Nanobody mutants against a Spirochaetales thioredoxin family protein

Target, a thioredoxin family protein from Spirochaetales: MTLQILGSGCPKCQALERSARQAVSKLQINAEIEKVTDVDTMMEMGMMVSPGFAIDGTLLHSGKVLTAEQIERAIQQRLENSK

Starting nanobody, numbered sequentially along the chain: QVQLQESGGGLVQPGGSLRLSCAASGFTLNLYPMYWVRQAPEKGLEWVSVILPFEDTIYYADSVKGRFTVSRDNAKNTLYLQMNSLKPEDAAQYYCAKMTYDYSRGRDVVRGQGTQVTVSS

In silico complex, binder last:
């Protein structure tokens, strides 16, 4: 699974990336974290307000920095529904 | 197969209300960003609102904020748009849309045929 951090690399985007890395580490899952900085790609993924958080191309949240615990819940919900 | 069907449009006077429905089949609606968009004659497609799957975060276009409300009934796999205080500029064909992104194919959008909203004095 791939977690995508959408944004221009601003402080909020960096904080979101840190939250994502902490969540992946805590869950001990095989996940890649990708930074999406290309404006056209961000628009195609449907981001309305930076930063954005997506898993495998599906935008899950936009407009604020999620905590590591929130990202853990988002990952678990995706894994549960993929079974 | 993935399908969306809009309904609930009609003719209403300014200040009136309508509730649009978007019935989804072939996928679980609450797992994806779901959009309402509209198109008036001689205009491009205008974004109206989105409900995001994580924590049901909702955004509205400024032109409808405070007047329109998105909701979702997961048991019925149906998205709703409650439109209050309708204005002539709200008249349009309304569509609900599911959007995903795939690096090899790009943006993938599924929408229905739409439902017409007409506002006349």
């Amino acid at each position: 699974m791939t977690l995508q951090i959408l944004g221009s690399g601003c402080p909020k985007c960096q904080a979101l990336e840190r939250s994502a890395r902490q969540a992946v580490s805590k869950l001990q899952i095989n996940a890649e974290i990708e930074k999406v900085t290309d404006v056209d790609t961000m628009m195609e993924m449907g981001m309305m307000v930076s930063p954005g958080f997506a898993i495998d191309g599906t935008l899950l949240h936009s407009g604020k920095v999620l905590t590591a615990e929130q990202i853990e819940r988002a990952i678990q919900q995706r894994l549960e529904n993929s079974k | 197969q993935v399908q969306l069907q809009e309904s609930g449009g009609g003719l209403v006077q300014p200040g009136g209300s309508l509730r649009l429905s978007c019935a989804a089949s072939g996928f679980t609606l609450n797992l994806y960003p779901m959009y309402w968009v509209r198109q008036a004659p001689e205009k491009g497609l205008e974004w109206v609102s989105v409900i995001l799957p994580f924590e049901d975060t909702i955004y509205y276009a400024d032109s409808v904020k405070g007047r329109f409300t998105v909701s979702r009934d997961n048991a019925k796999n149906t998205l709703y748009l409650q439109m209050n205080s309708l204005k002539p500029e709200d008249a349009a064909q309304y569509y609900c849309a599911k959007m995903t992104y795939d690096y090899s194919r790009g943006r993938d959008v599924v929408r229905g045929q739409g439902t017409q909203v007409t506002v006349s004095s």

Every structure and outcome here reflects a computed view of the interface, not a bench measurement.

1. The first mutant was p.Leu52Val + p.Pro53Ile, in CDR2. Leu52 had rested against target Met48, Leu59, His61 and Ser62, and Pro53 against target Leu60. With this pair, the binder was predicted to bind far less readily than its parent, the starting design. No reliable binding mode emerged, and neither edit could be blamed alone.

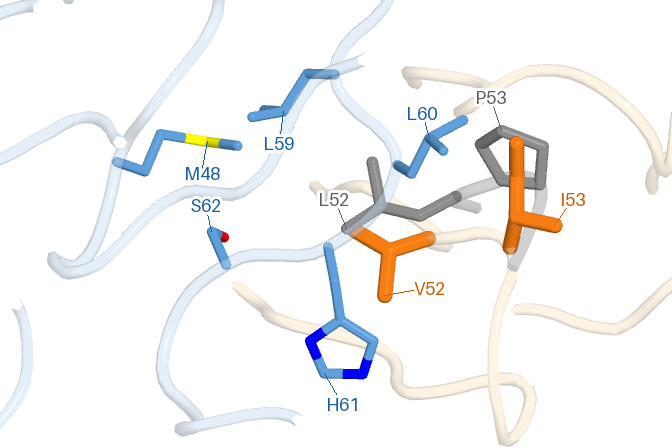
Edits p.Leu52Val + p.Pro53Ile, with old side chains gray, new ones orange, and target Met48 and Leu59 to Ser62 blue. In every panel, a dashed line is a polar contact in that particular model; the text goes by what most predictions agree on, which may be fewer bonds.

2. Edit p.Tyr103Ile replaced a CDR3 tyrosine that touched and hydrogen-bonded to target Glu34. Once it was introduced, modelled binding was about as tight as before, and the parent stayed. Ile103 made no lasting contact, while target Met48 traded binder Val50, Leu52 and Tyr59 for Trp47. The Glu34 bond appeared dispensable.

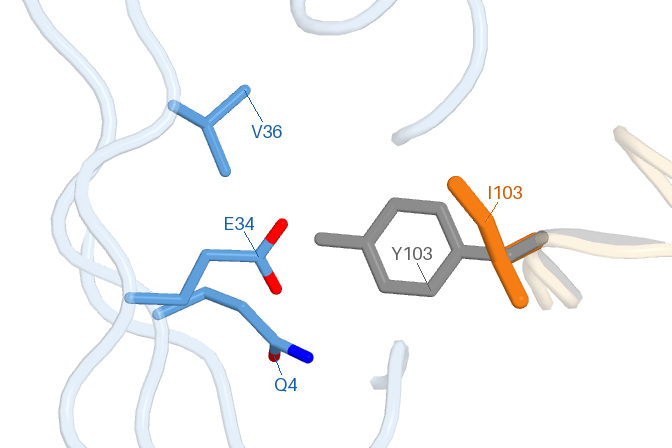
Edit p.Tyr103Ile with target Gln4, Glu34 and Val36.

3. Mutant p.Pro53Leu + p.Tyr59Gly altered the CDR2 proline beside target Leu60 and a tyrosine that contacted target Met48 and the Ser62 backbone. The change seemed to hurt predicted binding. The binder could not be placed confidently; losing the proline's rigidity, the tyrosine's contacts or both may have been responsible.

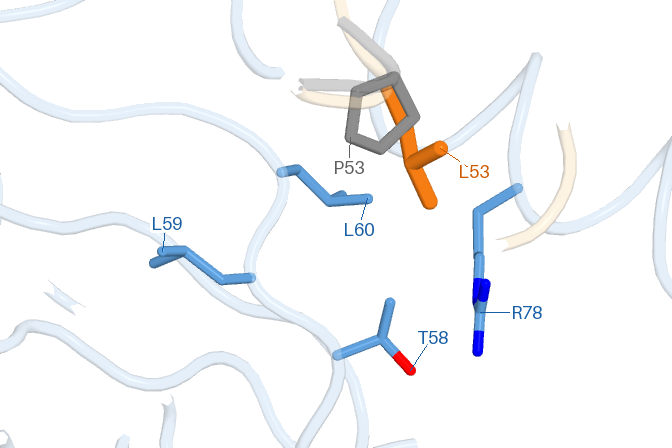
Edit p.Pro53Leu with target Thr58, Leu59, Leu60 and Arg78.

4. Edit p.Tyr101Leu replaced a CDR3 residue that lay against target Thr41, Glu44, Met45 and Gly57, sharing a backbone hydrogen bond with the last. This mutant was expected to bind much less readily. No dependable complex was found, suggesting that leucine could not substitute for a broad, flat ring.

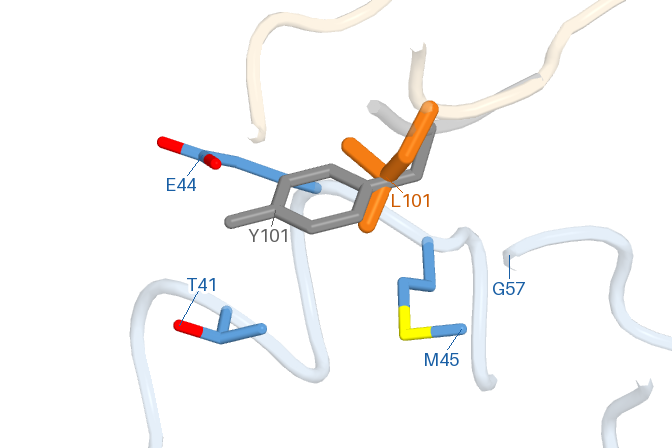
Edit p.Tyr101Leu with target Thr41, Glu44, Met45 and Gly57.

5. Mutant p.Tyr35Ser + p.Tyr101Phe changed that same CDR3 tyrosine and one in CDR1 that grazed target Gly46 and Met48. Once both were introduced, predicted binding tightened, and this became the parent. Ser35 had no stable contact. Phe101 still covered target Thr41, Glu44 and Met45 but lacked the Gly57 bond, and binder Trp47 replaced Leu52 against target Met48. The hydroxyl at 101 seemed unnecessary, though neither edit could be credited separately.

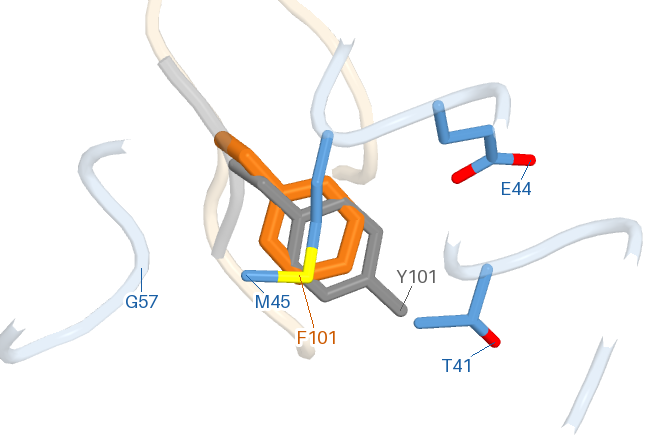
Edit p.Tyr101Phe with target Thr41, Glu44, Met45 and Gly57.

6. Edit p.Leu52His exchanged the CDR2 leucine now touching target Leu59 and His61. The change appeared to lower computed affinity. His52 met target Leu60, His61 and Ser62, hydrogen-bonding to that serine's backbone and side chain, while binder Tyr59 left target Met48. The new bonds may not have repaid the cost of burying a polar ring and losing nonpolar contact.

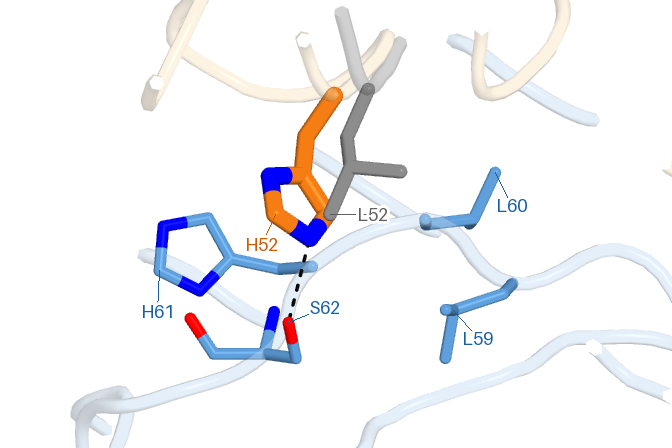
Edit p.Leu52His with target Leu59, Leu60, His61 and Ser62.

7. Edit p.Phe101Pro removed the CDR3 aromatic ring from target Thr41, Glu44 and Met45. The binder was now predicted to bind less readily. Pro101 only brushed target Gly57, so leaving that helical patch uncovered was the likely cost.

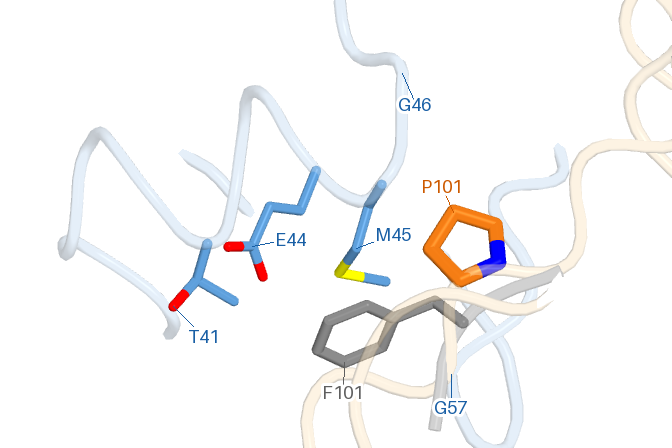
Edit p.Phe101Pro with target Thr41, Glu44, Met45 and Gly57.

8. Edit p.Phe54Lys changed a CDR2 residue that shared a backbone hydrogen bond with target Leu60 and nestled among Leu60, His61, Leu66, Gln70, Arg73 and Ala74. With lysine in place, modelled binding became far weaker. No convincing placement remained, probably because a charge was poorly suited to this partly hydrophobic site.

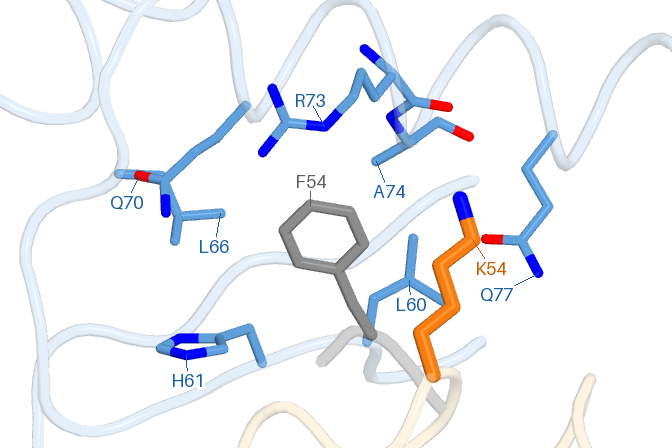
Edit p.Phe54Lys, laid onto the parent's pose, with target Leu60, His61, Leu66, Gln70, Arg73 and Ala74.

9. Edit p.Thr57Val swapped a hydroxyl for a methyl on the CDR2 threonine that hydrogen-bonded to target His61. The change seemed to help predicted binding and was carried forward. Val57 leaned against the same histidine. Nonpolar contact may have been worth more here than a hydrogen bond for which water could compete.

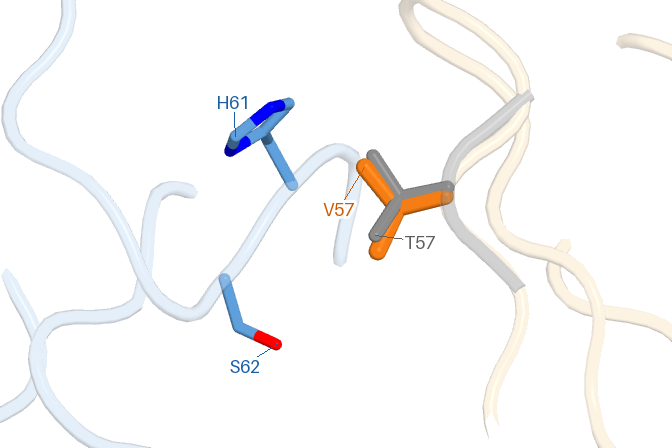
Edit p.Thr57Val with target His61 and Ser62.

10. Edit p.Leu31Thr shortened a CDR1 residue that touched target Gln77 and Asn81 and hydrogen-bonded through its backbone to target Arg78. The mutant was expected to bind about as before and was not kept. Thr31 preserved the Arg78 bond and Asn81 contact, while binder Phe54 picked up target Gln77, perhaps compensating.

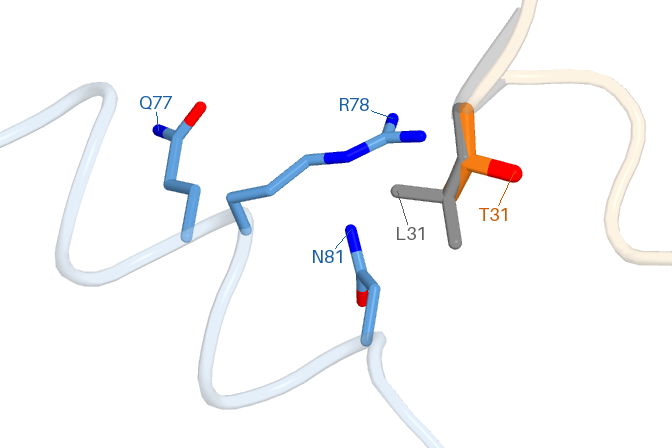
Edit p.Leu31Thr with target Gln77, Arg78 and Asn81.

11. Mutant p.Leu52Met + p.Phe54Asp replaced the CDR2 leucine against target Leu59 and His61 and the ring lodged by target Leu60 and Leu66. Once these were introduced, computed binding became much weaker. The binder found no trustworthy orientation. Burying a carboxylate was a plausible cause, but the methionine's share was unknown.

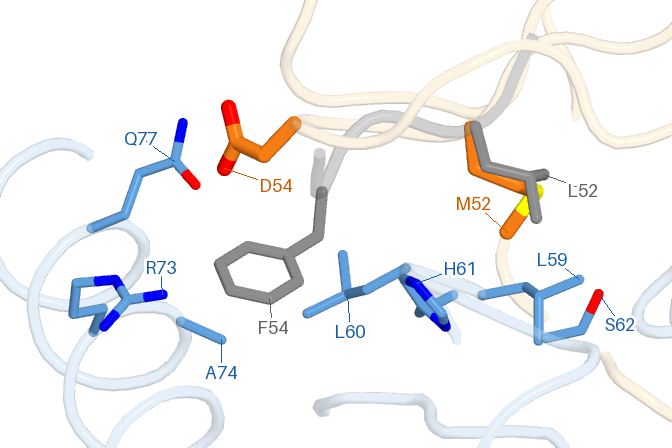
Edits p.Leu52Met + p.Phe54Asp, laid onto the parent's pose, with target Leu59 to Ser62, Arg73, Ala74 and Gln77.

12. Edit p.Phe54Ile put a branched aliphatic side chain where the ring had reached from target Leu60 to the helix bearing Gln70, Arg73 and Ala74. The change appeared to raise predicted affinity, and the mutant became the parent. Ile54 kept the backbone bond and touched target Leu60, His61 and Leu66, but not the helix. Binder Thr28, Leu31 and Tyr32 gained contacts with target Asn81, Arg78 and Thr58, respectively; losses included binder Glu55's salt bridge to target Arg73. The smaller residue may have let CDR1 settle closer.

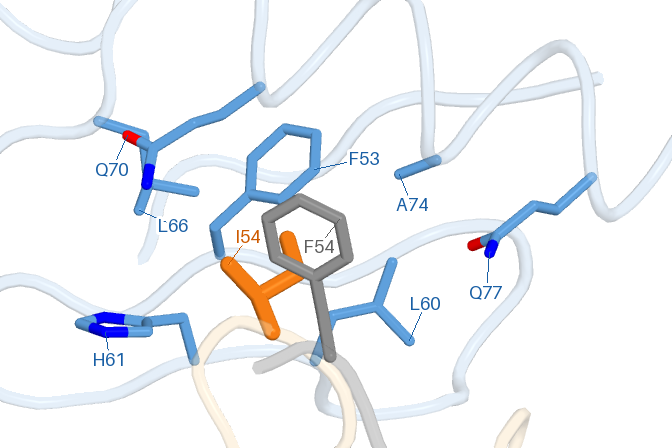
Edit p.Phe54Ile with target Phe53, Leu60, His61, Leu66, Gln70 and Ala74.

13. Edit p.Leu31His replaced the CDR1 leucine now lying along target Gln77, Arg78 and Asn81. So edited, the binder was modelled as binding less readily. His31 kept the backbone bond and added hydrogen bonds to target Gln77 and Asn81, but packed only against Gln77, and binder Thr28 lost its bond to Asn81. A rigid ring probably fitted this helix less well.

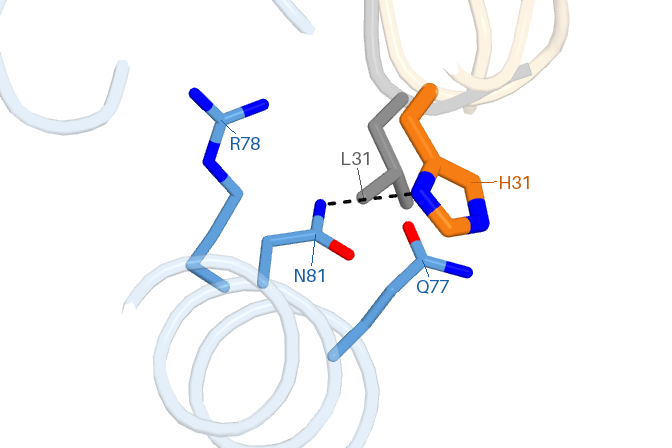
Edit p.Leu31His with target Gln77, Arg78 and Asn81.

14. Edit p.Glu55Ser removed a CDR2 carboxylate that hydrogen-bonded to target His61 and Gln70 and formed a salt bridge with target Lys64. Once serine was introduced, predicted binding weakened sharply. Ser55 held no steady contact, presumably lacking both the reach and the charge for this polar cluster.

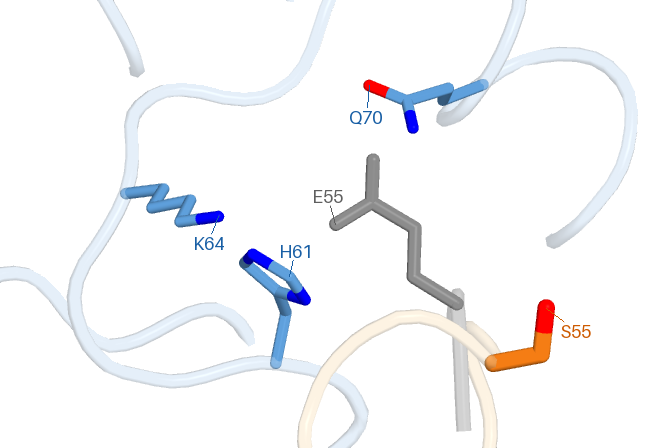
Edit p.Glu55Ser with target His61, Lys64 and Gln70.

15. Edit p.Tyr59Ile changed the CDR2 tyrosine that covered target Met48 and Val49 and hydrogen-bonded to the target's Ser62 backbone. The change seemed to hurt modelled binding. Ile59 retained only the Met48 contact, suggesting that tyrosine's length and hydroxyl helped it bridge the two sites.

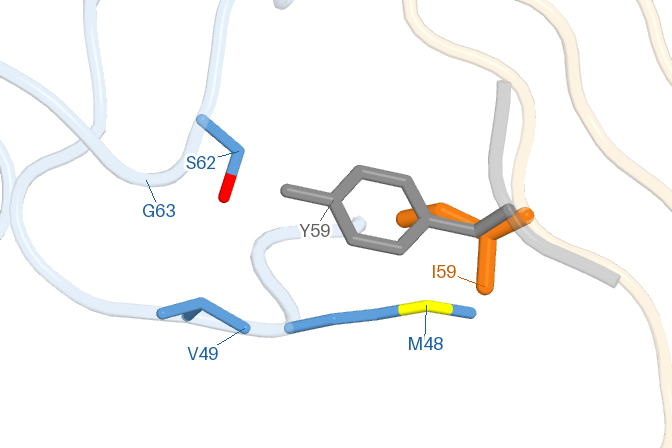
Edit p.Tyr59Ile with target Met48, Val49, Ser62 and Gly63.

16. Edit p.Leu31Phe enlarged the CDR1 residue against target Gln77, Arg78 and Asn81. This mutant was predicted to engage the target less readily. Phe31 still touched Gln77 and Asn81 but lost both packing and the backbone bond with Arg78. As with histidine, the ring may have been too bulky.

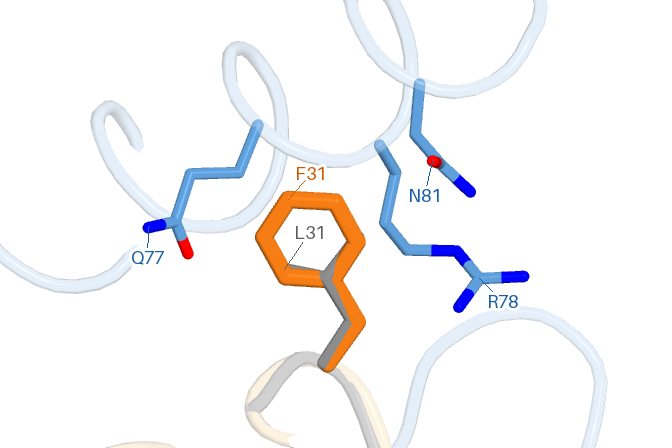
Edit p.Leu31Phe with target Gln77, Arg78 and Asn81.

17. Edit p.Arg107Ile replaced a CDR3 arginine that lay against target Glu44 and hydrogen-bonded to the backbone of Met43 and Glu44. With isoleucine introduced, expected binding became far weaker. Ile107 met target Met42 and Met47 instead, and binder Trp47 and Val50 both left target Met48. Losing the arginine's hydrogen bonds apparently let the interface shift.

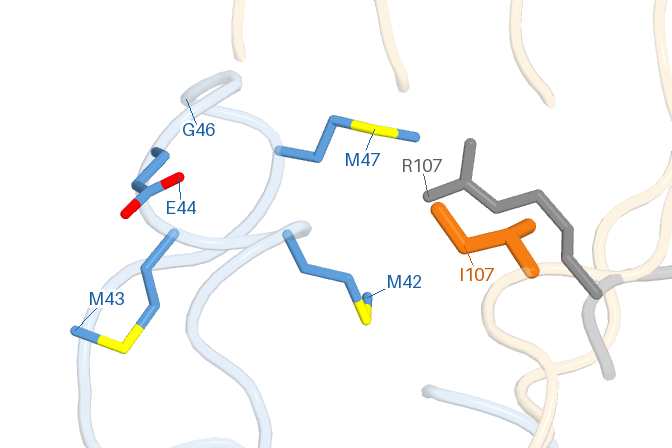
Edit p.Arg107Ile with target Met42, Met43, Glu44, Gly46 and Met47.

18. Edit p.Ile54Asp placed an acid where isoleucine had touched target Leu60, His61 and Leu66. The change seemed to hurt predicted binding severely. No reliable complex emerged, which, as with lysine, suggested a site intolerant of charge.

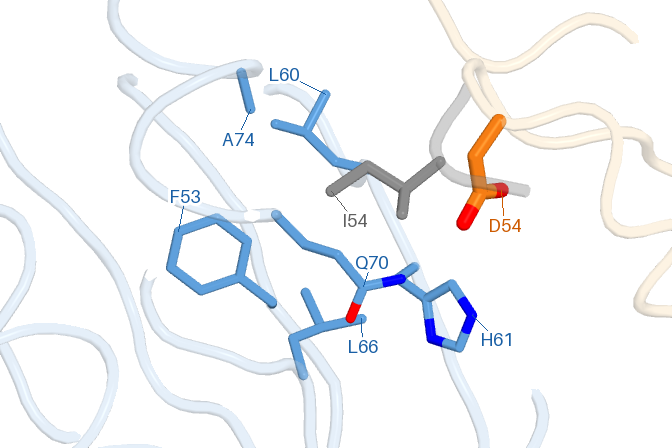
Edit p.Ile54Asp, laid onto the parent's pose, with target Phe53, Leu60, His61, Leu66, Gln70 and Ala74.

The best design was mutant 12, carrying p.Tyr35Ser + p.Phe54Ile + p.Thr57Val + p.Tyr101Phe. It was predicted to bind far better than the start, and its interface was modelled with confidence.

Final sequence: QVQLQESGGGLVQPGGSLRLSCAASGFTLNLYPMSWVRQAPEKGLEWVSVILPIEDVIYYADSVKGRFTVSRDNAKNTLYLQMNSLKPEDAAQYYCAKMTFDYSRGRDVVRGQGTQVTVSS

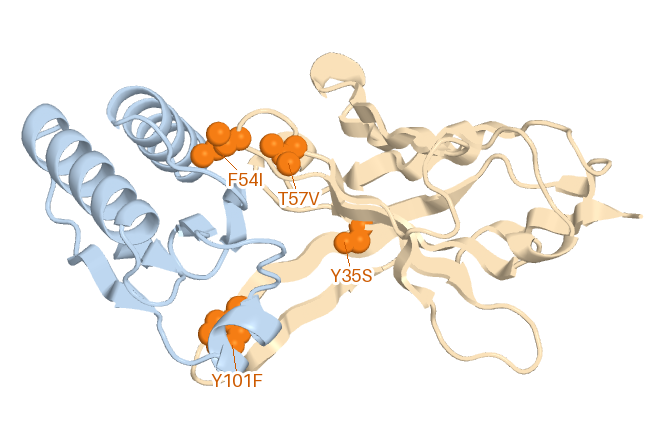
The whole final complex, with the target pale blue, the binder pale orange and side chains that differ from the start as orange spheres.

The predictions favored a largely nonpolar CDR2 against the target strand from Leu59 to Ser62: leucine over histidine at 52, isoleucine over phenylalanine at 54, and valine over threonine at 57. Beside these, they favored binder Glu55 for target His61, Lys64 and Gln70, and binder Tyr59 to span target Met48 and Ser62. In CDR3, they favored an aromatic ring at 101 over target Thr41, Glu44 and Met45, and arginine at 107 to donate hydrogen bonds to the target backbone, while position 103 tolerated isoleucine. In CDR1, leucine or threonine suited position 31. They argued against a charge at 54, a ring at 31, and giving up the side chains at 55, 59 and 107 or the aromatic ring at 101. Added hydrogen bonds did not by themselves improve predicted binding.